# Designing a minibinder for a transposase InsH domain protein

The target is a transposase InsH N-terminal domain-containing protein from Bacillota.

Target sequence: MYVKKDREAQRQMKIICIEELVPHDHLLRLIDQSIHFDFIYDEVKGLYSELEWGKPGIDPVSLFKIVFIQHLYGIRSMRQTIKDIEVNMAYRWFIGYDLGESILTTYV

Starting binder sequence: DKFEELLKQASKVVKKYVKKILDVFEIIQEVKEDDSEDKEEIKKKLQKKLRKIIKEMIKELVEVAKKNQ

Every structure and every shift in binding described here comes from computation, not from measurement.

1. The first mutant is F3L+K15N+Q47S+I58V. In the starting binder, Phe3 rests on the target's Ile82 and Tyr107, Lys15 meets its His71, Gln47 grazes the area around its Ser34, and Ile58 covers its Val44, Pro60 and Val61. The mutant ranks lower, so the start remains the running best. Binder Leu3 and Asn15 make only glancing contact, Ser47 makes none, and Val58 sits against target Ile40 and Val44. Four smaller side chains probably cover less surface, though no one swap can be blamed.

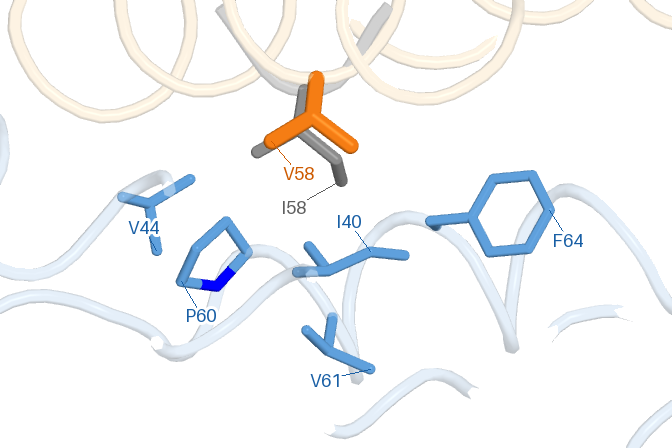
Swap I58V, with the old side chain in gray, the new one in orange, and target Ile40, Val44, Pro60, Val61 and Phe64 in blue. Only one of the repeated predictions is pictured each time, with dashes for its possible hydrogen bonds; the text goes by what most predictions agree on, which may be fewer bonds.

2. K8N replaces a lysine in the binder's first helix that has no lasting contact with the target. It underperforms in silico and is dropped. The asparagine brushes target Met78, while binder Leu6 and Ala10 lose target Leu63. Asparagine is a poorer helix former than lysine, which may unsettle this stretch.

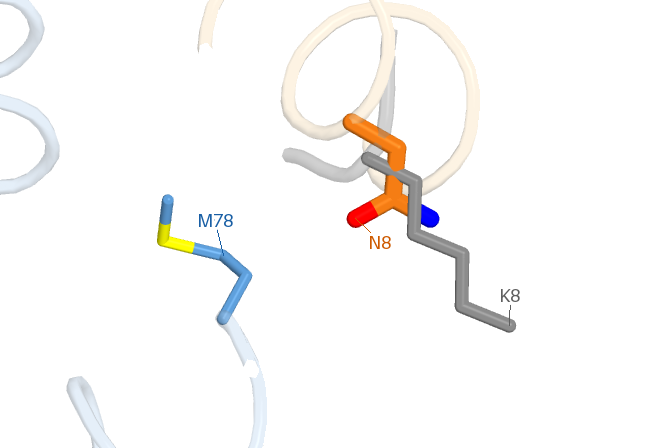
Swap K8N beside target Met78.

3. R51Q changes an arginine in the binder's third helix that lies against target His36, Phe39 and Ile40. The swap is computed to be strongly unfavorable, and the binder can no longer be placed reliably. Glutamine is shorter and uncharged, so reach, positive charge or both may matter here.

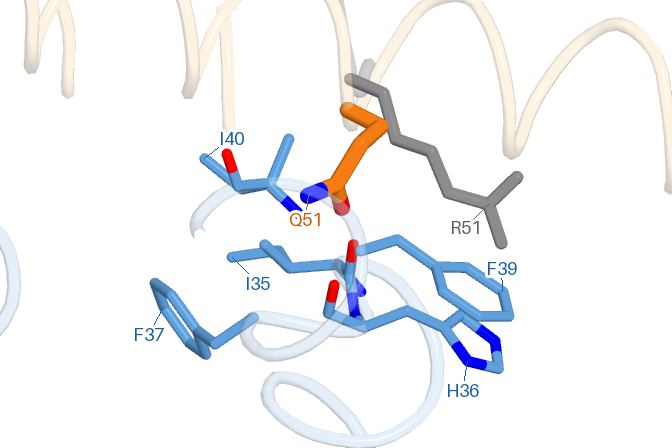
Swap R51Q laid onto the earlier design's pose, near target His36, Phe39 and Ile40.

4. R51V puts a small hydrophobic residue in place of the same arginine, facing target His36, Phe39 and Ile40. This mutant ranks far lower than the running best and also lacks a dependable pose. A greasy side chain alone seems insufficient, perhaps because valine has neither arginine's length nor its charge.

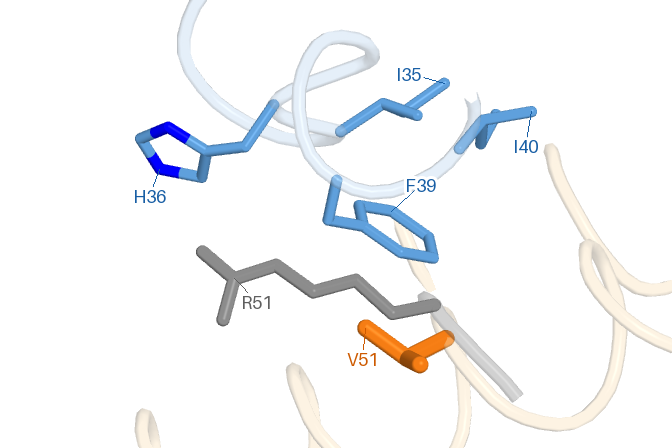
Swap R51V with target Ile35, His36, Phe39 and Ile40.

5. F25W enlarges a ring in the binder's second helix that nestles among target Leu27, Leu30, Ile31 and Ser34. It is predicted to destabilize the complex greatly. The tryptophan adds hydrogen bonds to target Ser34 and the Leu30 backbone, but the binder's third helix loses contacts with target His36, Leu47 and Pro60. The larger ring may change how the whole binder sits, at a cost the hydrogen bonds cannot repay.

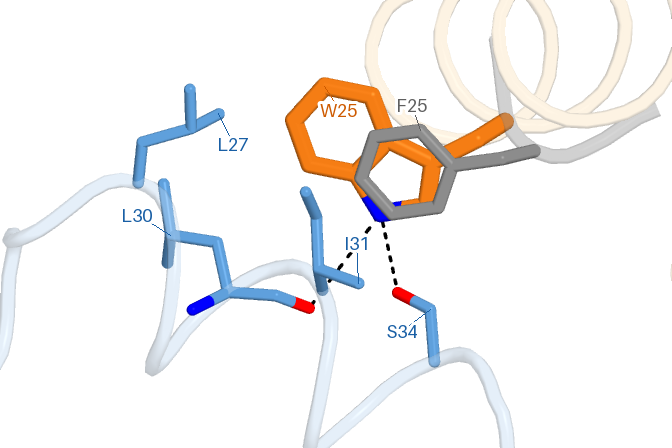
Swap F25W among target Leu27, Leu30, Ile31 and Ser34.

6. I42R alters an isoleucine in the binder's third helix that does not engage the target. The mutant outperforms the start in silico and becomes the running best. The arginine stays out of the interface too, while binder Phe3 gains target Ile103 and binder Val62 loses target Leu51. These contacts do not explain the gain, although arginine generally suits a solvent-facing helix position better than isoleucine.

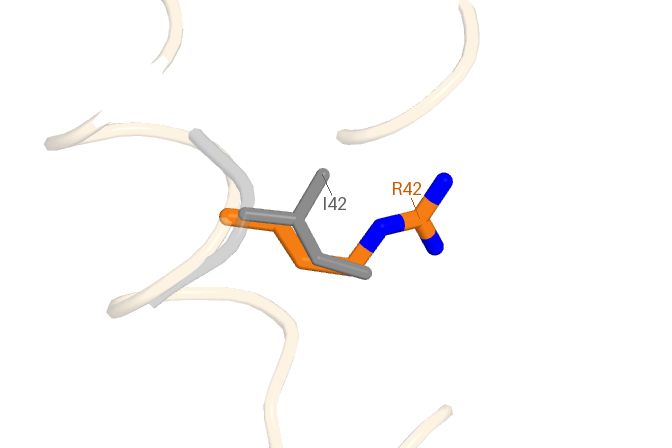
Swap I42R, with no target residue near enough to draw.

7. Next comes L7M+A10L+K43V+K66E. Binder Leu7 fits against target Ile66, Met78 and Ile82, binder Ala10 meets target Leu63, and neither lysine holds a contact in the running best. The set is computed to be highly unfavorable. The methionine reaches target Leu63 and Met78, the new leucine and valine find no partner, and the glutamate lands near target Glu50. Repulsion between like charges is one plausible cause and poorer seating of the first helix another, but they cannot be separated here.

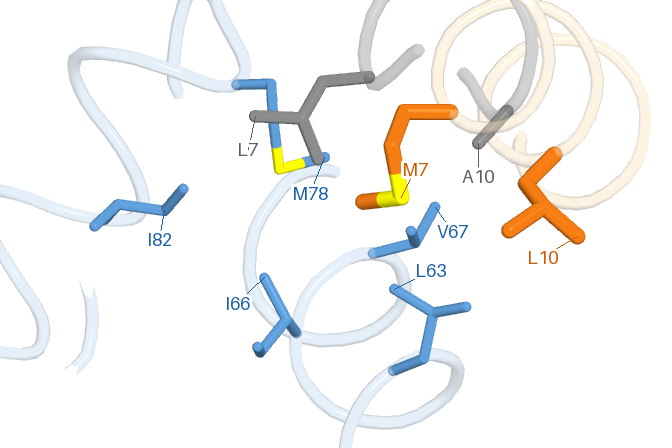
Swaps L7M+A10L with target Leu63, Ile66, Val67, Met78 and Ile82.

8. V14S+D34S+R51K+I58L spans the binder's loops and third helix. Its Val14 touches target Phe64 and Val67, its Asp34 is free, its Arg51 leans on target Phe39, and its Ile58 covers target Val44, Pro60 and Val61. The mutant is predicted to stabilize the complex, and all four swaps carry forward. Binder Lys51 keeps target Phe39, consistent with a need for a long, positive side chain. The leucine meets target Ile40, Glu43 and Phe64, while binder Ser14 only skims the surface and Ser34 stays free. Binder Ser11 also gains hydrogen bonds to target Gln70 and His71. This repacking may help, but credit belongs to the set.

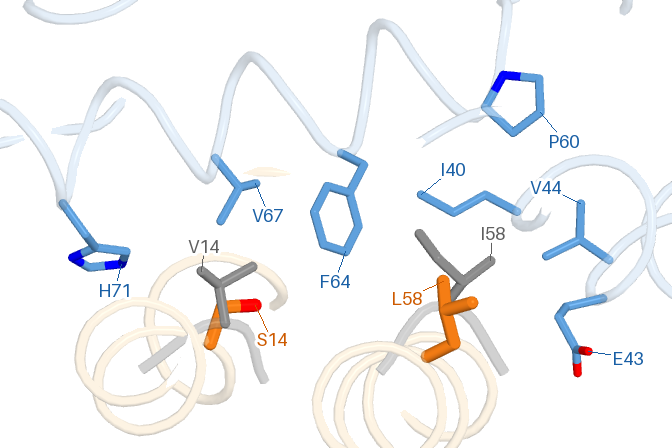
Swaps I58L+V14S with target Ile40, Glu43, Phe64, Val67 and His71.

9. D1N+L7M+S11G+K15P reworks the binder's front end. There, Asp1 touches target Tyr107, Leu7 touches target Met78, Ser11 hydrogen-bonds to target Gln70 and His71, and Lys15 lies against that histidine. The mutant ranks higher and takes over as the running best. Binder Met7 spreads across target Leu63, Ile66, Met78 and Ile82, although Asn1 and Gly11 make little or no contact. Target His71 now meets the proline and forms a hydrogen bond with the backbone of binder Val13. Glycine and proline may reshape the turn so that methionine fits, which could explain why L7M fares differently in mutant 7.

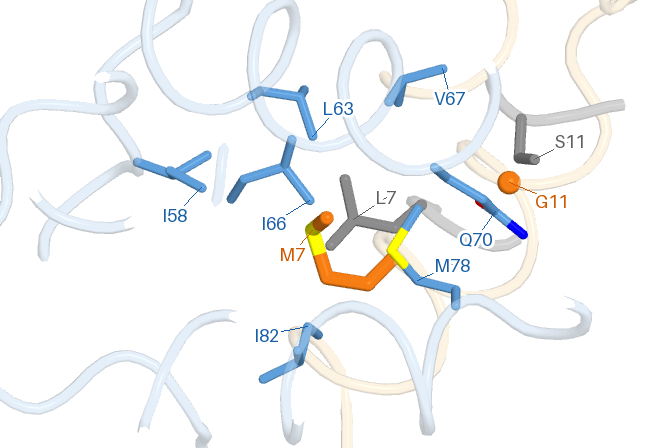
Swaps L7M+S11G with target Leu63, Ile66, Gln70, Met78 and Ile82.

10. In E4V+F25A+Q29T+K55M, only binder Glu4 starts without a partner. Binder Phe25 fills the site around target Leu27 and Ile31, binder Gln29 hydrogen-bonds to target Ser34, and binder Lys55 touches target Phe39 and forms a salt bridge with its Glu43. The mutant underperforms badly in silico. The alanine and threonine hardly reach the target, the methionine cannot keep the salt bridge, and the binder shifts, bringing the valine onto target Leu63 and Tyr107. Losing the ring and these polar links together probably lets it slide.

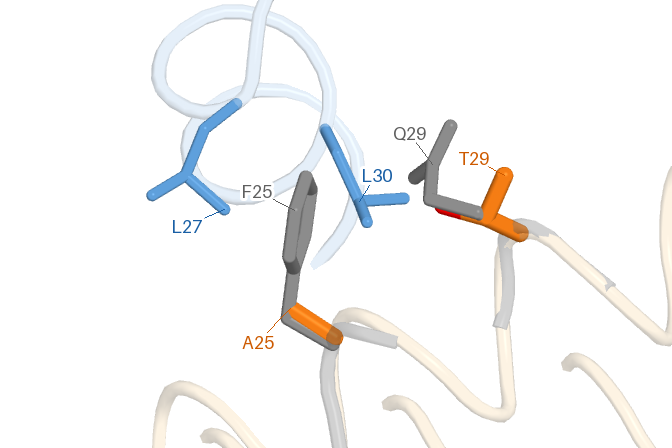
Swaps F25A+Q29T near target Leu27 and Leu30, with the old binder laid onto the new pose.

11. E4R+L22F+L50I+L61V changes the binder's idle Glu4 and three leucines, which touch target Leu72, Ile35 and Phe64 respectively. The result is computed to be very unfavorable. The phenylalanine adds target Leu27 and Ile31 and the isoleucine keeps target Ile35, but the valine loses its partner and the arginine finds none. A gap over target Phe64 or crowding by the new ring could outweigh the added contacts.

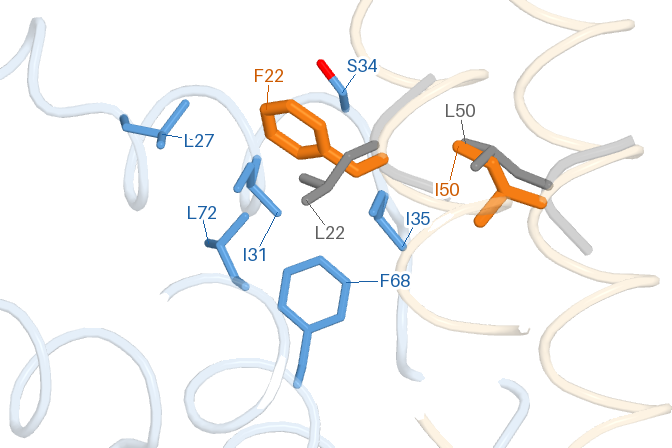
Swaps L22F+L50I with target Leu27, Ile31, Ile35 and Leu72.

12. L61K alone replaces the binder leucine resting on target Phe64. It ranks far lower, and no convincing arrangement of the complex emerges. The likely problem is the cost of burying a charge against a hydrophobic part of the target.

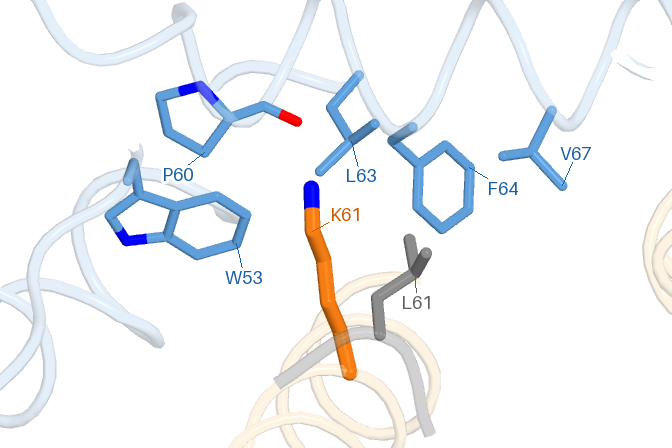
Swap L61K laid onto the earlier design's pose, near target Pro60, Leu63, Phe64 and Val67.

13. N1D+E4V+V13A+I21V involves two binder residues without contacts, Asn1 and Glu4. Binder Val13 bonds through its backbone to target His71, and binder Ile21 presses on target Phe68. The combination is predicted to destabilize the complex severely, leaving no trustworthy pose. Trimming two hydrophobic side chains might weaken the interface or the binder's own fold, but there are no contacts to confirm either idea.

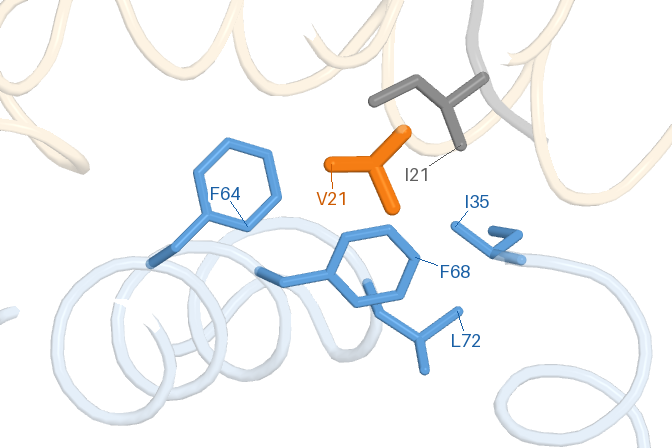
Swap I21V laid onto the earlier design's pose, near target Ile35, Phe64, Phe68 and Leu72.

14. L50I isolates one swap from mutant 11, at the binder leucine touching target Ile35. It underperforms the running best in silico. The isoleucine keeps that contact, yet binder Met7, Val13 and Leu61 lose their links to target Ile82, His71 and Phe64 respectively. Branching closer to the backbone may nudge the helices out of alignment. The penalty is smaller than in mutant 11, suggesting that the other swaps there add harm.

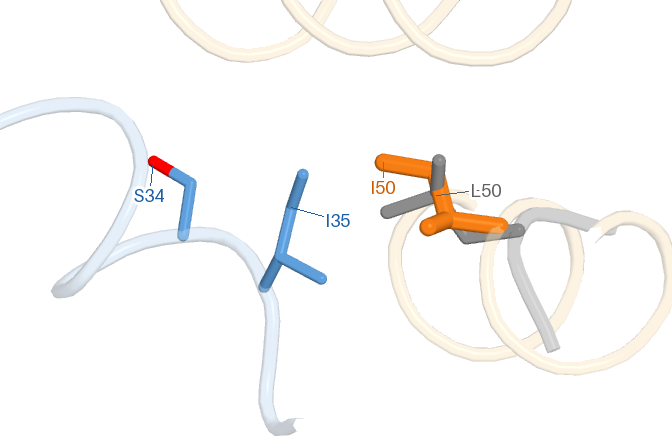
Swap L50I beside target Ser34 and Ile35.

15. L6M+V18E+I21E+L22Y mostly concerns the binder's second helix, where Val18, Ile21 and Leu22 together cover target Phe68, His71 and Leu72. Binder Leu6 only grazes target Ile58. This mutant ranks much lower, with no reliable placement on the target. Glutamates facing a largely hydrophobic patch are plausible culprits, though the other swaps may contribute.

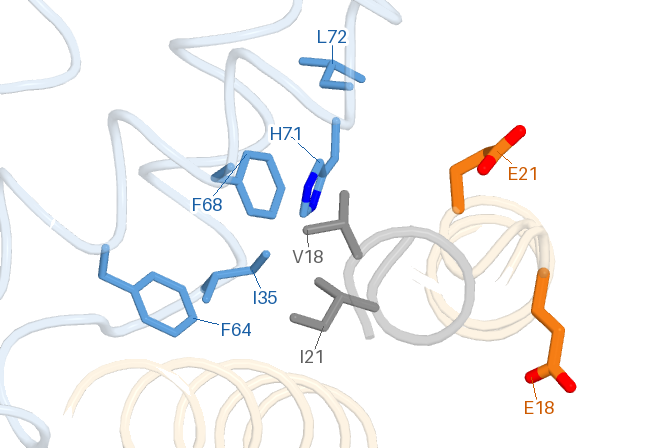
Swaps I21E+V18E laid onto the earlier design's pose, near target Phe64, Phe68, His71 and Leu72.

16. V18Y+Q47K+K51L+V62A changes four contacting binder residues. Val18 meets target Phe68 and His71, Gln47 hydrogen-bonds to the backbone of target Ser34, Lys51 lies on target Phe39, and Val62 touches target Leu47. The set is computed to be strongly unfavorable, and its pose is uncertain. Losing the long, positive side chain at position 51 echoes mutants 3 and 4, but the bulky tyrosine could also interfere.

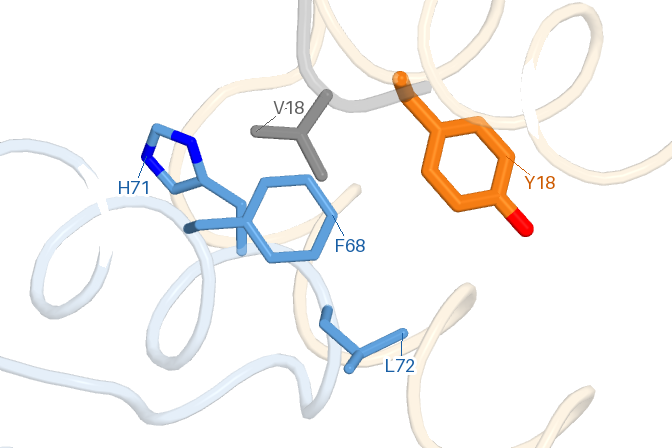
Swap V18Y laid onto the earlier design's pose, near target Phe68, His71 and Leu72.

17. A10V enlarges a binder alanine that just brushes target Leu63 and Val67. The mutant ranks about level with the running best and is not kept. The valine makes fuller contact with both and reaches target Met78, while binder Met7 loses target Leu63. The neighbors may simply be trading the same surface.

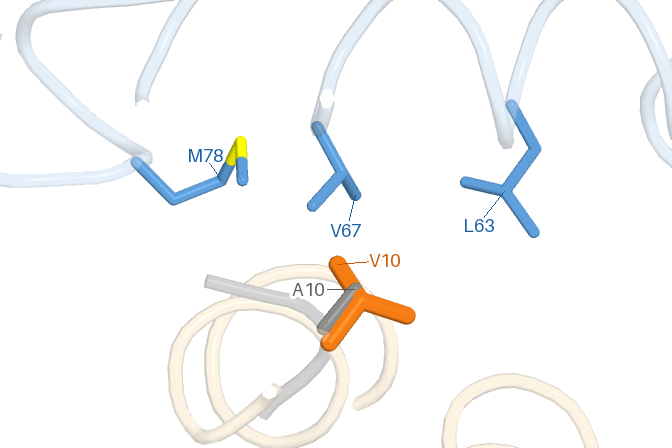
Swap A10V with target Leu63, Val67 and Met78.

18. L22Y, part of mutant 15, now appears alone at the binder leucine touching target Leu72. It is predicted to destabilize the complex sharply, and the binder finds no well-defined position. This swap is therefore damaging even without the glutamates. Together with the phenylalanine in mutant 11, it suggests that the site has little room for an aromatic ring.

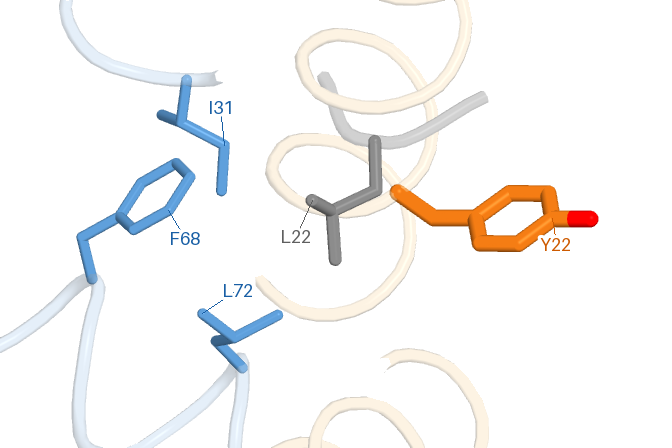
Swap L22Y laid onto the earlier design's pose, near target Ile31, Phe68 and Leu72.

19. In N1I+K55R+L58V+Q69Y, binder Asn1 starts out free. Binder Lys55 meets target Phe39 and pairs with its Glu43, binder Leu58 covers target Ile40, Glu43 and Val44, and binder Gln69 touches target Leu51. The change is computed to be roughly neutral, so the running best stands. The arginine preserves the salt bridge, the valine meets target Ile40 and Phe64, the tyrosine keeps target Leu51, and the isoleucine skims target Tyr107. The replacements seem to do much the same jobs, though opposing effects could cancel.

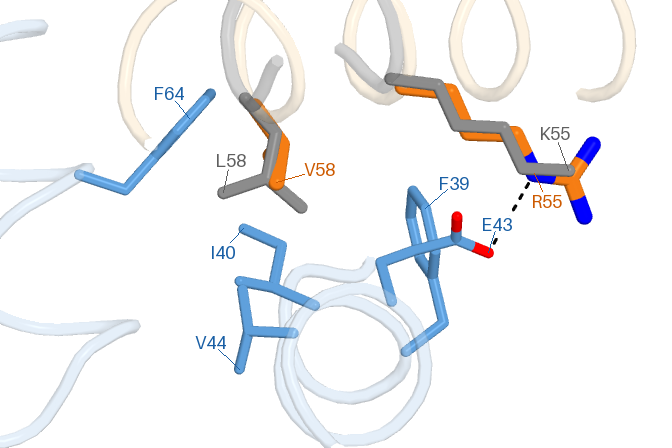
Swaps L58V+K55R with target Phe39, Ile40, Glu43, Val44 and Phe64.

The overall best is mutant 9, which ranks far higher than the start and has a confidently predicted interface. It carries D1N+L7M+S11G+V14S+K15P+D34S+I42R+R51K+I58L.

Final binder sequence: NKFEELMKQAGKVSPKYVKKILDVFEIIQEVKESDSEDKEERKKKLQKKLKKIIKEMLKELVEVAKKNQ

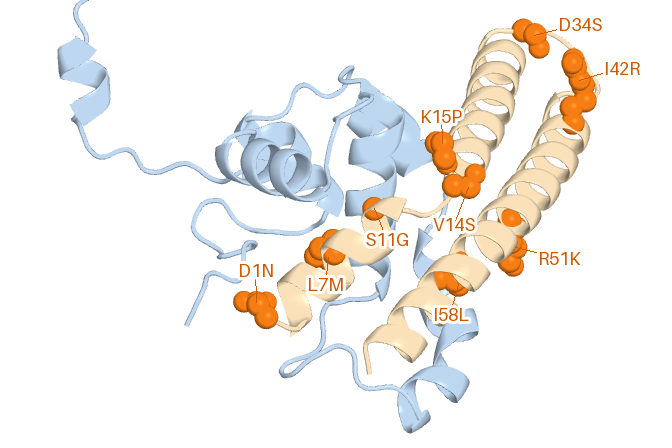
The final complex, with the target in pale blue, the binder in pale orange, and side chains that differ from the start as orange spheres.

The predictions favor a broad hydrophobic face with closely fitted side chains. On the binder's second helix, that means Phe25 against target Leu27, Leu30 and Ile31, and aliphatic residues at 18, 21 and 22 over target Phe68 and Leu72. On the third, it means leucine at 50 against target Ile35, with binder Ile54, Met57, Leu58 and Leu61 covering the region around target Ile40 and Phe64. Binder Met7 fits the patch around target Met78 in the company of binder Gly11 and Pro15, though that benefit is only seen for the group.

Beside this face, the predictions favor a long, positive residue at binder position 51 against target Phe39, and lysine or arginine at 55 to pair with target Glu43. Away from the interface, they prefer arginine to isoleucine at 42. They disfavor tryptophan at 25, tyrosine at 22, isoleucine at 50, asparagine at 8 and lysine at 61. Combined swaps also caution against shrinking binder Phe25 or Leu61, and against placing acidic residues near target Phe68 or Glu50. An added local contact appears worthwhile only when the rest of the binder stays well seated.